The site on the DNA/RNA-binding protein Alba, from the TACK group of archaea, posed a mixed chemical problem. Its helices presented nonpolar side chains alongside charged and polar ones, so a binder had to cover the former without burying the latter unpaired. The starting binder was a 123-residue nanobody. No binding was measured, and all structures and outcomes described here came from structure prediction.

Target sequence: MSKANKKTEEENVAEQKEAAPSAPQKKSEPNVIYIGKKGVMAYVLSAVLQLSQSPFVVLKSRGRAISKAVDVSQVLINRFGDGKYFVKEVNLGTETLQAPDGTSRNVSTIDIVVSKKA

Starting nanobody: QVQLVESGGGLVQAGGSLRLSCAASGSPYSFDTMGWYRQAPGKERELVAAIFGGDIRIYADSVKGRFTISRDNAKNTVYLQMNSLKPEDTAVYYCNFIKDTPGNPFGHARMYWGKGTPVTVSS

Co-folded model of the target and the binder:
């Protein structure tokens, strides 16, 4: 019998967005990629696809995912785009999150705008 | 030293199929990401499909459902099965292999490009 564990489960969600209960804004803002738990290359390649159709992409993340968002931006610029990609804008912020138990906490946020040169 | 050799291109009528292959020779290591790009005359090169990690696949919207990327890591080879071809798929197709440097996710990665294989889809 074929073994299910031989078959790597390909969750091919790199360019498909999933609405999660804790991420009410995950749907379809044009040119926005929310940085989550996938590997850096998944987000990089999604951004490359977006940049083939649009002049810019916004990488959004928060908390511990911020370092990954920065890595995504730098891999984009250094490995892709033939020198045409650059970070146009970085916006830092704070978001207040409410836990189900009634506690709240602040988390840092970042928006990184990666653009193509004309 | 490292050379990428593409094959499988050619002329095909709309609705037809082609299978591209690209193998790396002369490489002392395996690769982390393999992909296919294409460039039509007067257009920028664009990503068509890539495979990476534990065989995670990503596709341009224009080819999703028609093209399938796969690979054989033991042979350092990537494949692109192109079905239901359209005239707008006409381009030179290039394979791309990436070897990451351990501990440095965005610097000093080695990227290799094939010389390209022409695909012409006639109406």
């Amino acid at each position: 019998m074929s073994k299910a564990n031989k078959k790597t489960e390909e969750e091919n969600v790199a360019e498909q967005k999933e609405a999660a209960p804790s991420a009410p804004q995950k749907k379809s803002e044009p040119n926005v990629i929310y940085i989550g738990k996938k590997g850096v290359m998944a987000y990089v390649l999604s951004a490359v696809l977006q940049l083939s159709q649009s002049p810019f992409v916004v990488l959004k993340s928060r908390g511990r995912a911020i370092s990954k968002a920065v890595d995504v931006s730098q891999v984009l610029i250094n490995r892709f785009g033939d020198g045409k990609y650059f970070v146009k804008e970085v916006n830092l912020g704070t978001e207040t999150l409410q836990a189900p138990d009634g506690t709240s906490r602040n988390v840092s946020t970042i928006d990184i705008v990666v653009s193509k040169k004309a | 030293q490292v050379q990428l050799v593409e094959s499988g291109g050619g002329l095909v009528q709309a609705g037809g199929s082609l299978r591209l292959s690209c193998a790396a020779s002369g490489s002392p290591y395996s690769f982390d990401t393999m992909g296919w790009y294409r460039q039509a005359p007067g257009k920028e090169r664009e990503l068509v499909a890539a495979i990476f990690g534990g065989d995670i696949r990503i596709y341009a919207d224009s080819v999703k459902g028609r093209f399938t990327i796969s690979r054989d890591n033991a042979k350092n080879t990537v494949y692109l099965q192109m079905n239901s071809l359209k005239p707008e798929d006409t381009a030179v197709y290039y394979c791309n292999f990436i070897k990451d440097t351990p501990g440095n996710p965005f610097g000093h990665a080695r990227m290799y490009w094939g010389k390209g294989t022409p695909v012409t889809v006639s109406s």

Residues were numbered sequentially along each chain, not by an antibody convention. In the starting model, the nanobody's framework Leu47 and CDR2 covered a patch around target Leu45 and Leu49, its CDR3 lay against Asp71, Gln74, Val75 and Arg79, and its framework Glu44 paired with Lys84. Each round made one change to the incumbent, the best design up to that point.

The first round made I58Y in CDR2, where isoleucine rested on target Leu45, Ser46 and Leu49. Our calculations indicated that the change strongly disfavored complex formation, and it was discarded. No reliable pose emerged, but a long phenolic side chain may have fitted this leucine-rich surface poorly.

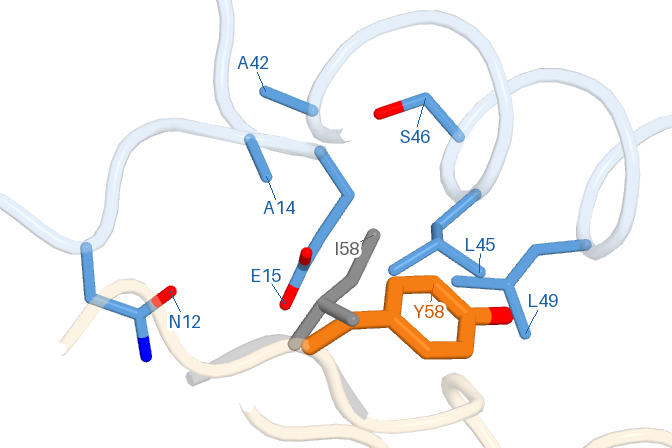
I58Y overlaid on the earlier pose near target Leu45, Ser46 and Leu49, with the old side chain gray, the new one orange and target residues blue. Here and below, any dashes link polar atoms that lie close in one sampled model; the text counts only contacts that most of the models share.

I98K replaced a CDR3 isoleucine that only grazed target Arg79 and Phe80. It was likely a major setback and was dropped. The variant could not be placed with confidence; a positive charge beside an arginine and an aromatic ring was a plausible cause.

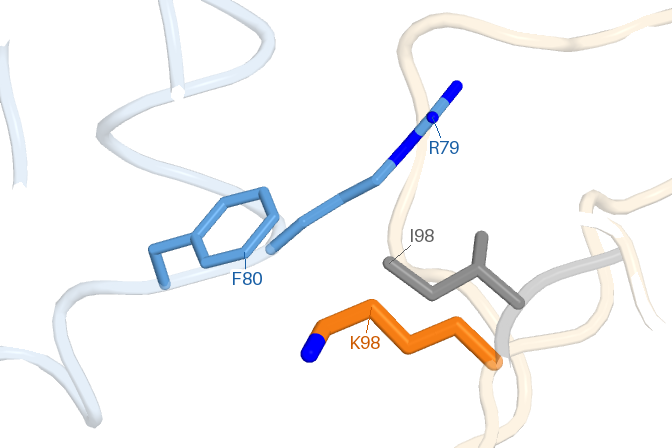
I98K beside target Arg79 and Phe80.

A109V enlarged a CDR3 alanine that lay against target Arg79. It tended to leave predicted binding alone, so alanine stayed. The pose shifted and Val109 formed a backbone hydrogen bond to Arg79, but the small added bulk apparently offered no net gain.

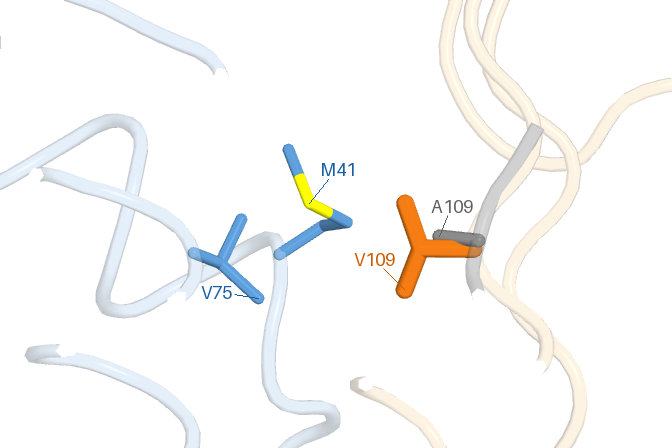
A109V near target Met41 and Val75, with the old binder overlaid on the new pose.

F106L altered a CDR3 phenylalanine in contact with target Asp71, Gln74 and Val75. The predicted effect on binding was an improvement, and this design became the incumbent. Leu106 kept Asp71 and Gln74 but let go of Val75, suggesting that this largely polar spot accommodated a smaller, more flexible side chain better than a ring.

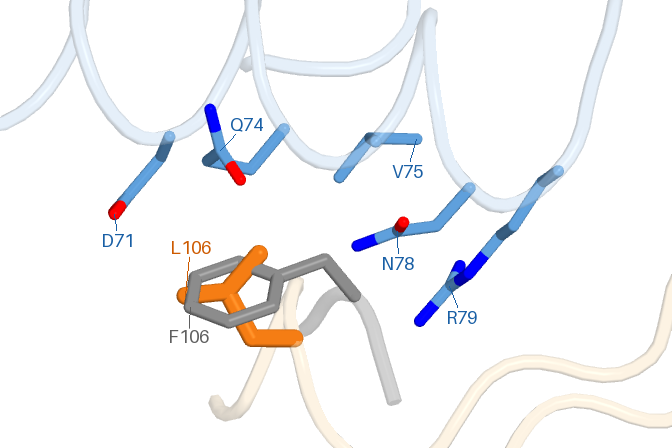
F106L among target Asp71, Gln74 and Val75.

We next evaluated L106P, which replaced that leucine against target Asp71 and Gln74. This binder was predicted to bind more weakly than the incumbent, and leucine was retained. Pro106 touched only Arg79's helical neighbor Asp71, while Arg79 lost both its salt bridge with binder Asp100 and its hydrogen bond with the Pro105 backbone. A second consecutive proline probably constrained the loop unfavorably.

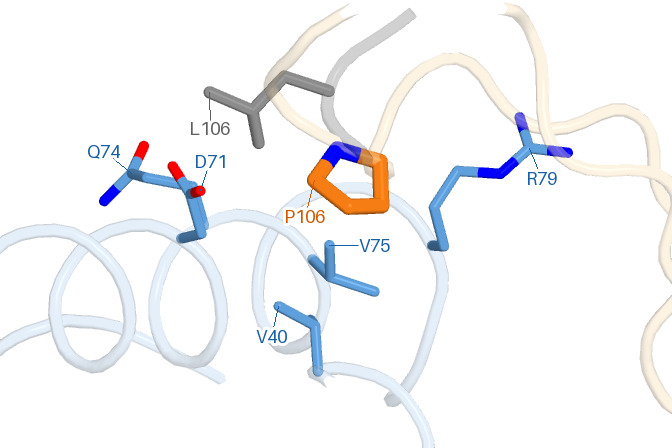
L106P near target Asp71, Gln74 and Arg79.

M111L exchanged a CDR3 methionine that leaned on target Arg79. The calculations indicated that it disfavored complex formation, and it was rejected. Leu111 touched both Arg79 and Phe80, and new contacts appeared elsewhere, but binder Asp100 and Pro105 lost their bonds to Arg79, and Ile58 left Ser46. The branched side chain may have disturbed an arrangement that flexible methionine allowed.

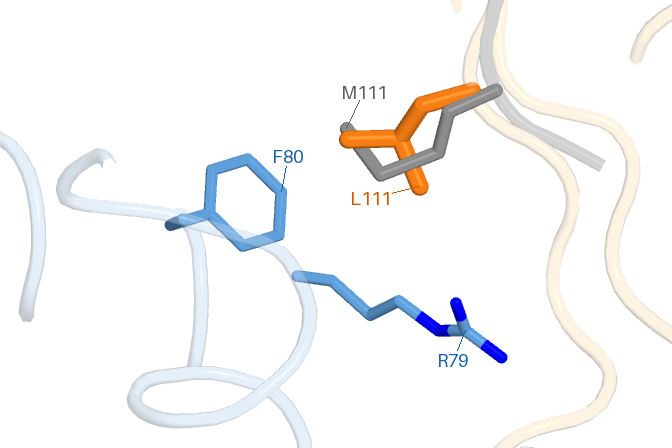
M111L beside target Arg79 and Phe80, with the old binder overlaid on the new pose.

F52Y added a hydroxyl to the CDR2 ring that covered target Ala42 and Leu45. It was likely a wash and was not adopted. Tyr52 contacted Met41 and Ala42, while binder Ala50 picked up Leu45, so nonpolar contact seemed to have been redistributed rather than improved.

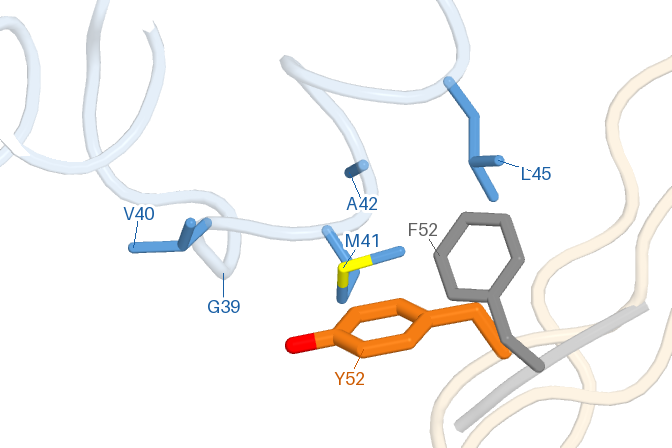
F52Y near target Met41, Ala42 and Leu45.

D100F removed the CDR3 aspartate that formed a salt bridge with target Arg79. It tended to worsen predicted binding sharply, and aspartate was kept. Without a dependable pose, the loss of the charge could not be separated from the cost of accommodating a large hydrophobic ring.

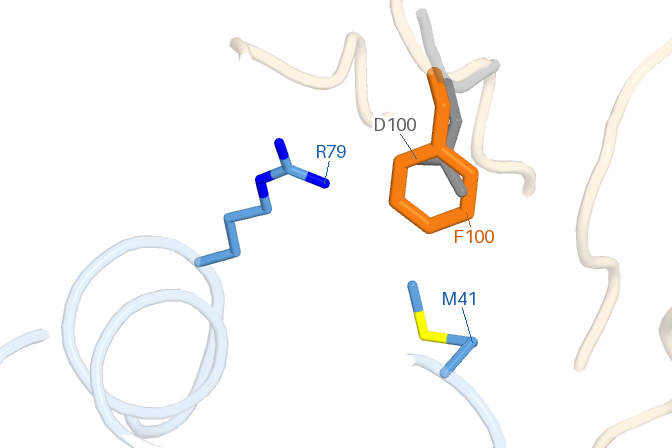
D100F overlaid on the earlier pose near target Met41 and Arg79.

A109F returned to the CDR3 alanine beside target Arg79. Judged against the incumbent, its predicted effect was an improvement, and it was carried forward together with F106L. Phe109 spanned Met41, Val75 and Arg79 and made a backbone hydrogen bond to the arginine, while binder Ile98 gained contact with Met41. The ring presumably filled nonpolar space that alanine and valine could not. The gain came even though binder Asp100 and Pro105 lost their bonds to Arg79 and Leu106 lost contact with Asp71, so the salt bridge was evidently dispensable in this design.

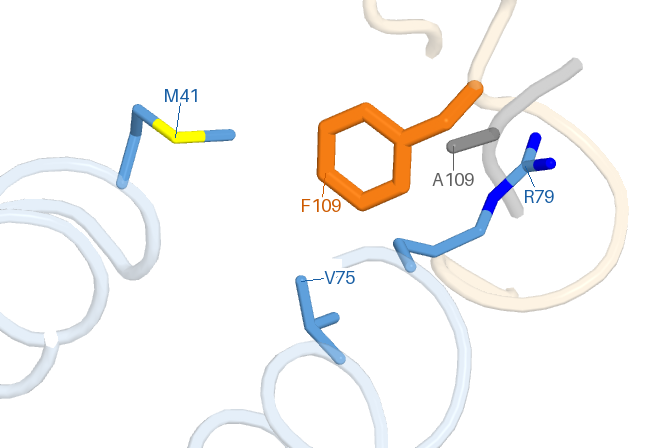
A109F among target Met41, Val75 and Arg79.

The following round evaluated M111W, at a methionine that now touched target Arg79 and Phe80. This binder was expected to bind far more weakly and was set aside. Trp111 reached Met41 and Val75 as well, but the pose shifted, and binder contacts were both gained (Tyr37 with Phe80, Asp61 with Gln53) and lost (including Ile58 with Ser46 and Ile98 with Phe80). The indole may have crowded the surface already used by Phe109; like leucine, it was less adaptable than methionine.

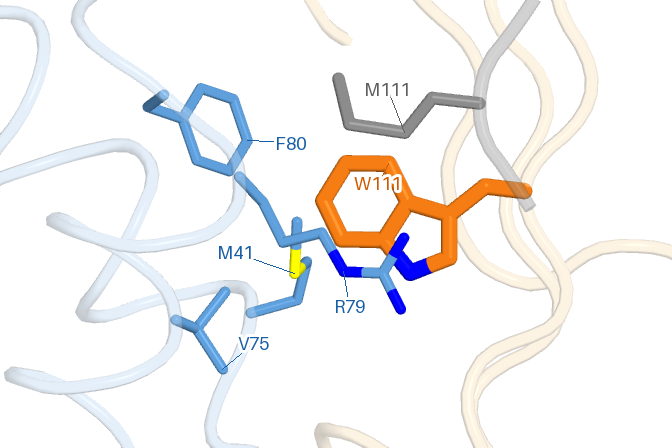
M111W among target Met41, Val75, Arg79 and Phe80.

F52L revisited the CDR2 phenylalanine on target Ala42 and Leu45. Our calculations indicated that it favored complex formation, and it joined F106L and A109F in the incumbent. Leu52 held both contacts and added Met41, although binder Ile58 withdrew from Leu45 and Ser46, and Glu44 lost a salt bridge with Lys116. A compact aliphatic side chain apparently fitted this helical surface better than a flat ring.

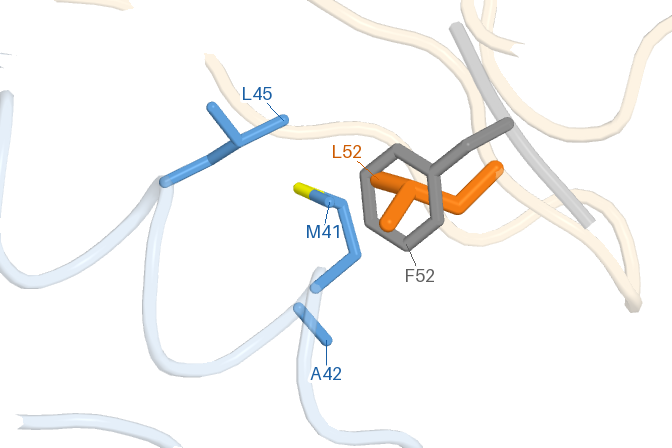
F52L against target Met41, Ala42 and Leu45.

F109Y modified the ring that bridged target Met41, Val75 and Arg79. It was likely neutral, and phenylalanine remained. Tyr109 kept Met41, Val75 and the backbone hydrogen bond, while binder Met111 took over the packing against Arg79 and Thr33 met Met41. The ring seemed to matter here, and the hydroxyl little.

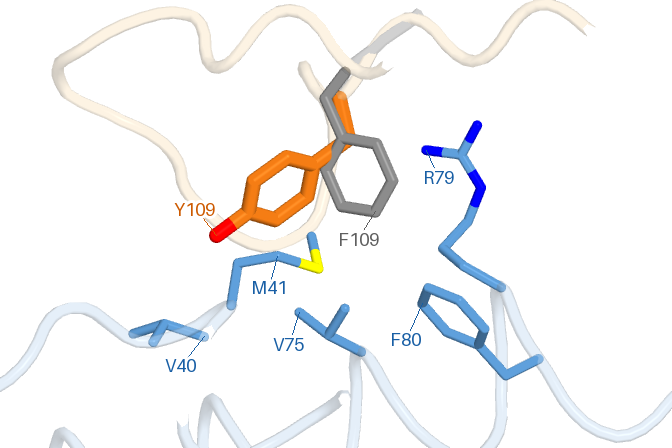
F109Y among target Met41, Val75 and Arg79.

T33R lengthened a CDR1 threonine that lightly brushed target Met41 and Leu45. It tended to worsen predicted binding severely and was not kept. No trustworthy pose resulted, but a long, charged side chain would plausibly have been costly to bury against these nonpolar residues.

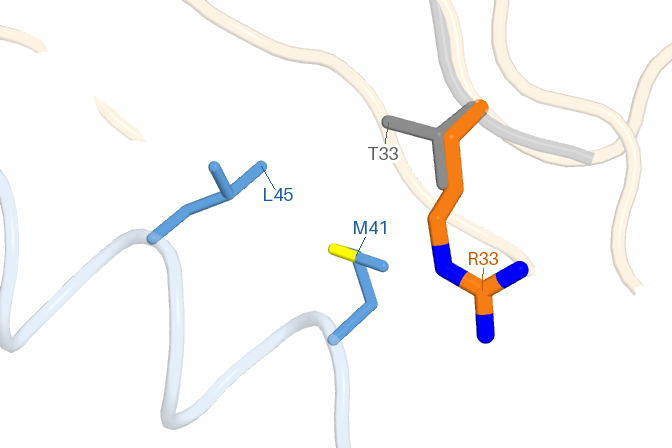
T33R overlaid on the earlier pose beside target Met41 and Leu45.

G107D replaced a CDR3 glycine whose backbone hydrogen-bonded to target Arg79. The computed effect on binding was neutral, and the incumbent stood. Asp107 made no persistent contact with the target, which suggested that the glycine's hydrogen bond contributed little.

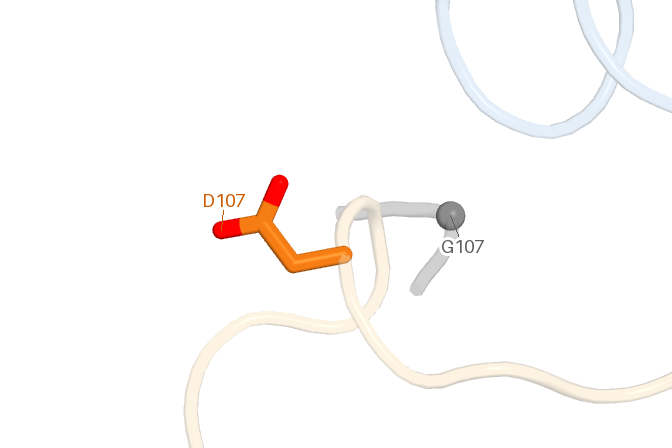
G107D with the old binder overlaid on the new pose and no target residue close enough to be drawn.

We also evaluated L106K, at a leucine whose contact was by then with target Asp71 alone. This binder was predicted to bind about as strongly as the incumbent, and leucine was retained. The pose shifted, and Lys106 rested on Asp71 without forming a salt bridge. This polar spot appeared to tolerate a flexible, charged chain without rewarding it.

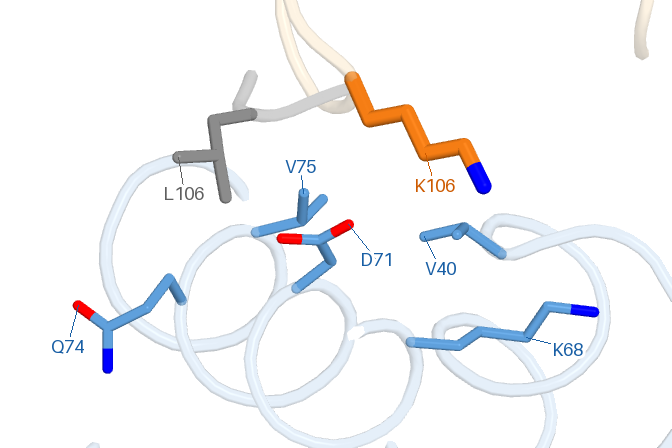
L106K near target Lys68, Asp71 and Gln74.

The best design overall carried F52L, F106L and A109F. It was predicted to be far better than the starting nanobody, although its interface was modelled with only moderate confidence.

Final nanobody: QVQLVESGGGLVQAGGSLRLSCAASGSPYSFDTMGWYRQAPGKERELVAAILGGDIRIYADSVKGRFTISRDNAKNTVYLQMNSLKPEDTAVYYCNFIKDTPGNPLGHFRMYWGKGTPVTVSS

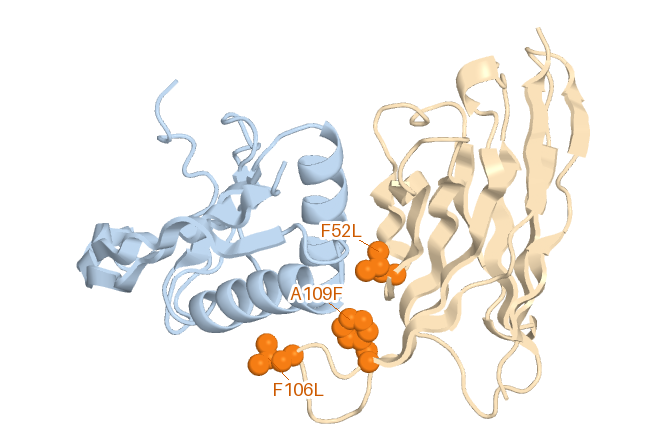
The whole final complex, with the target pale blue, the binder pale orange and the side chains that differ from the start shown as orange spheres.

Taken together, the predictions favored well-fitted nonpolar coverage of the target's helices. Aliphatic side chains at binder positions 47, 52 and 58 covered the stretch from target Met41 to Leu49, and an aromatic ring at 109, phenylalanine or tyrosine, linked Met41 and Val75 with a backbone hydrogen bond to Arg79. Flexible methionine was preferred at 111, beside target Phe80, and leucine or lysine served at 106, beside Asp71. Binder Glu44 paired with target Lys84 in both the starting and final models, but was never varied. The predictions argued against positive charge at binder positions 33 and 98, tyrosine at 58, phenylalanine at 100, proline at 106, and leucine or tryptophan at 111, where touching more of the target did not make a better design.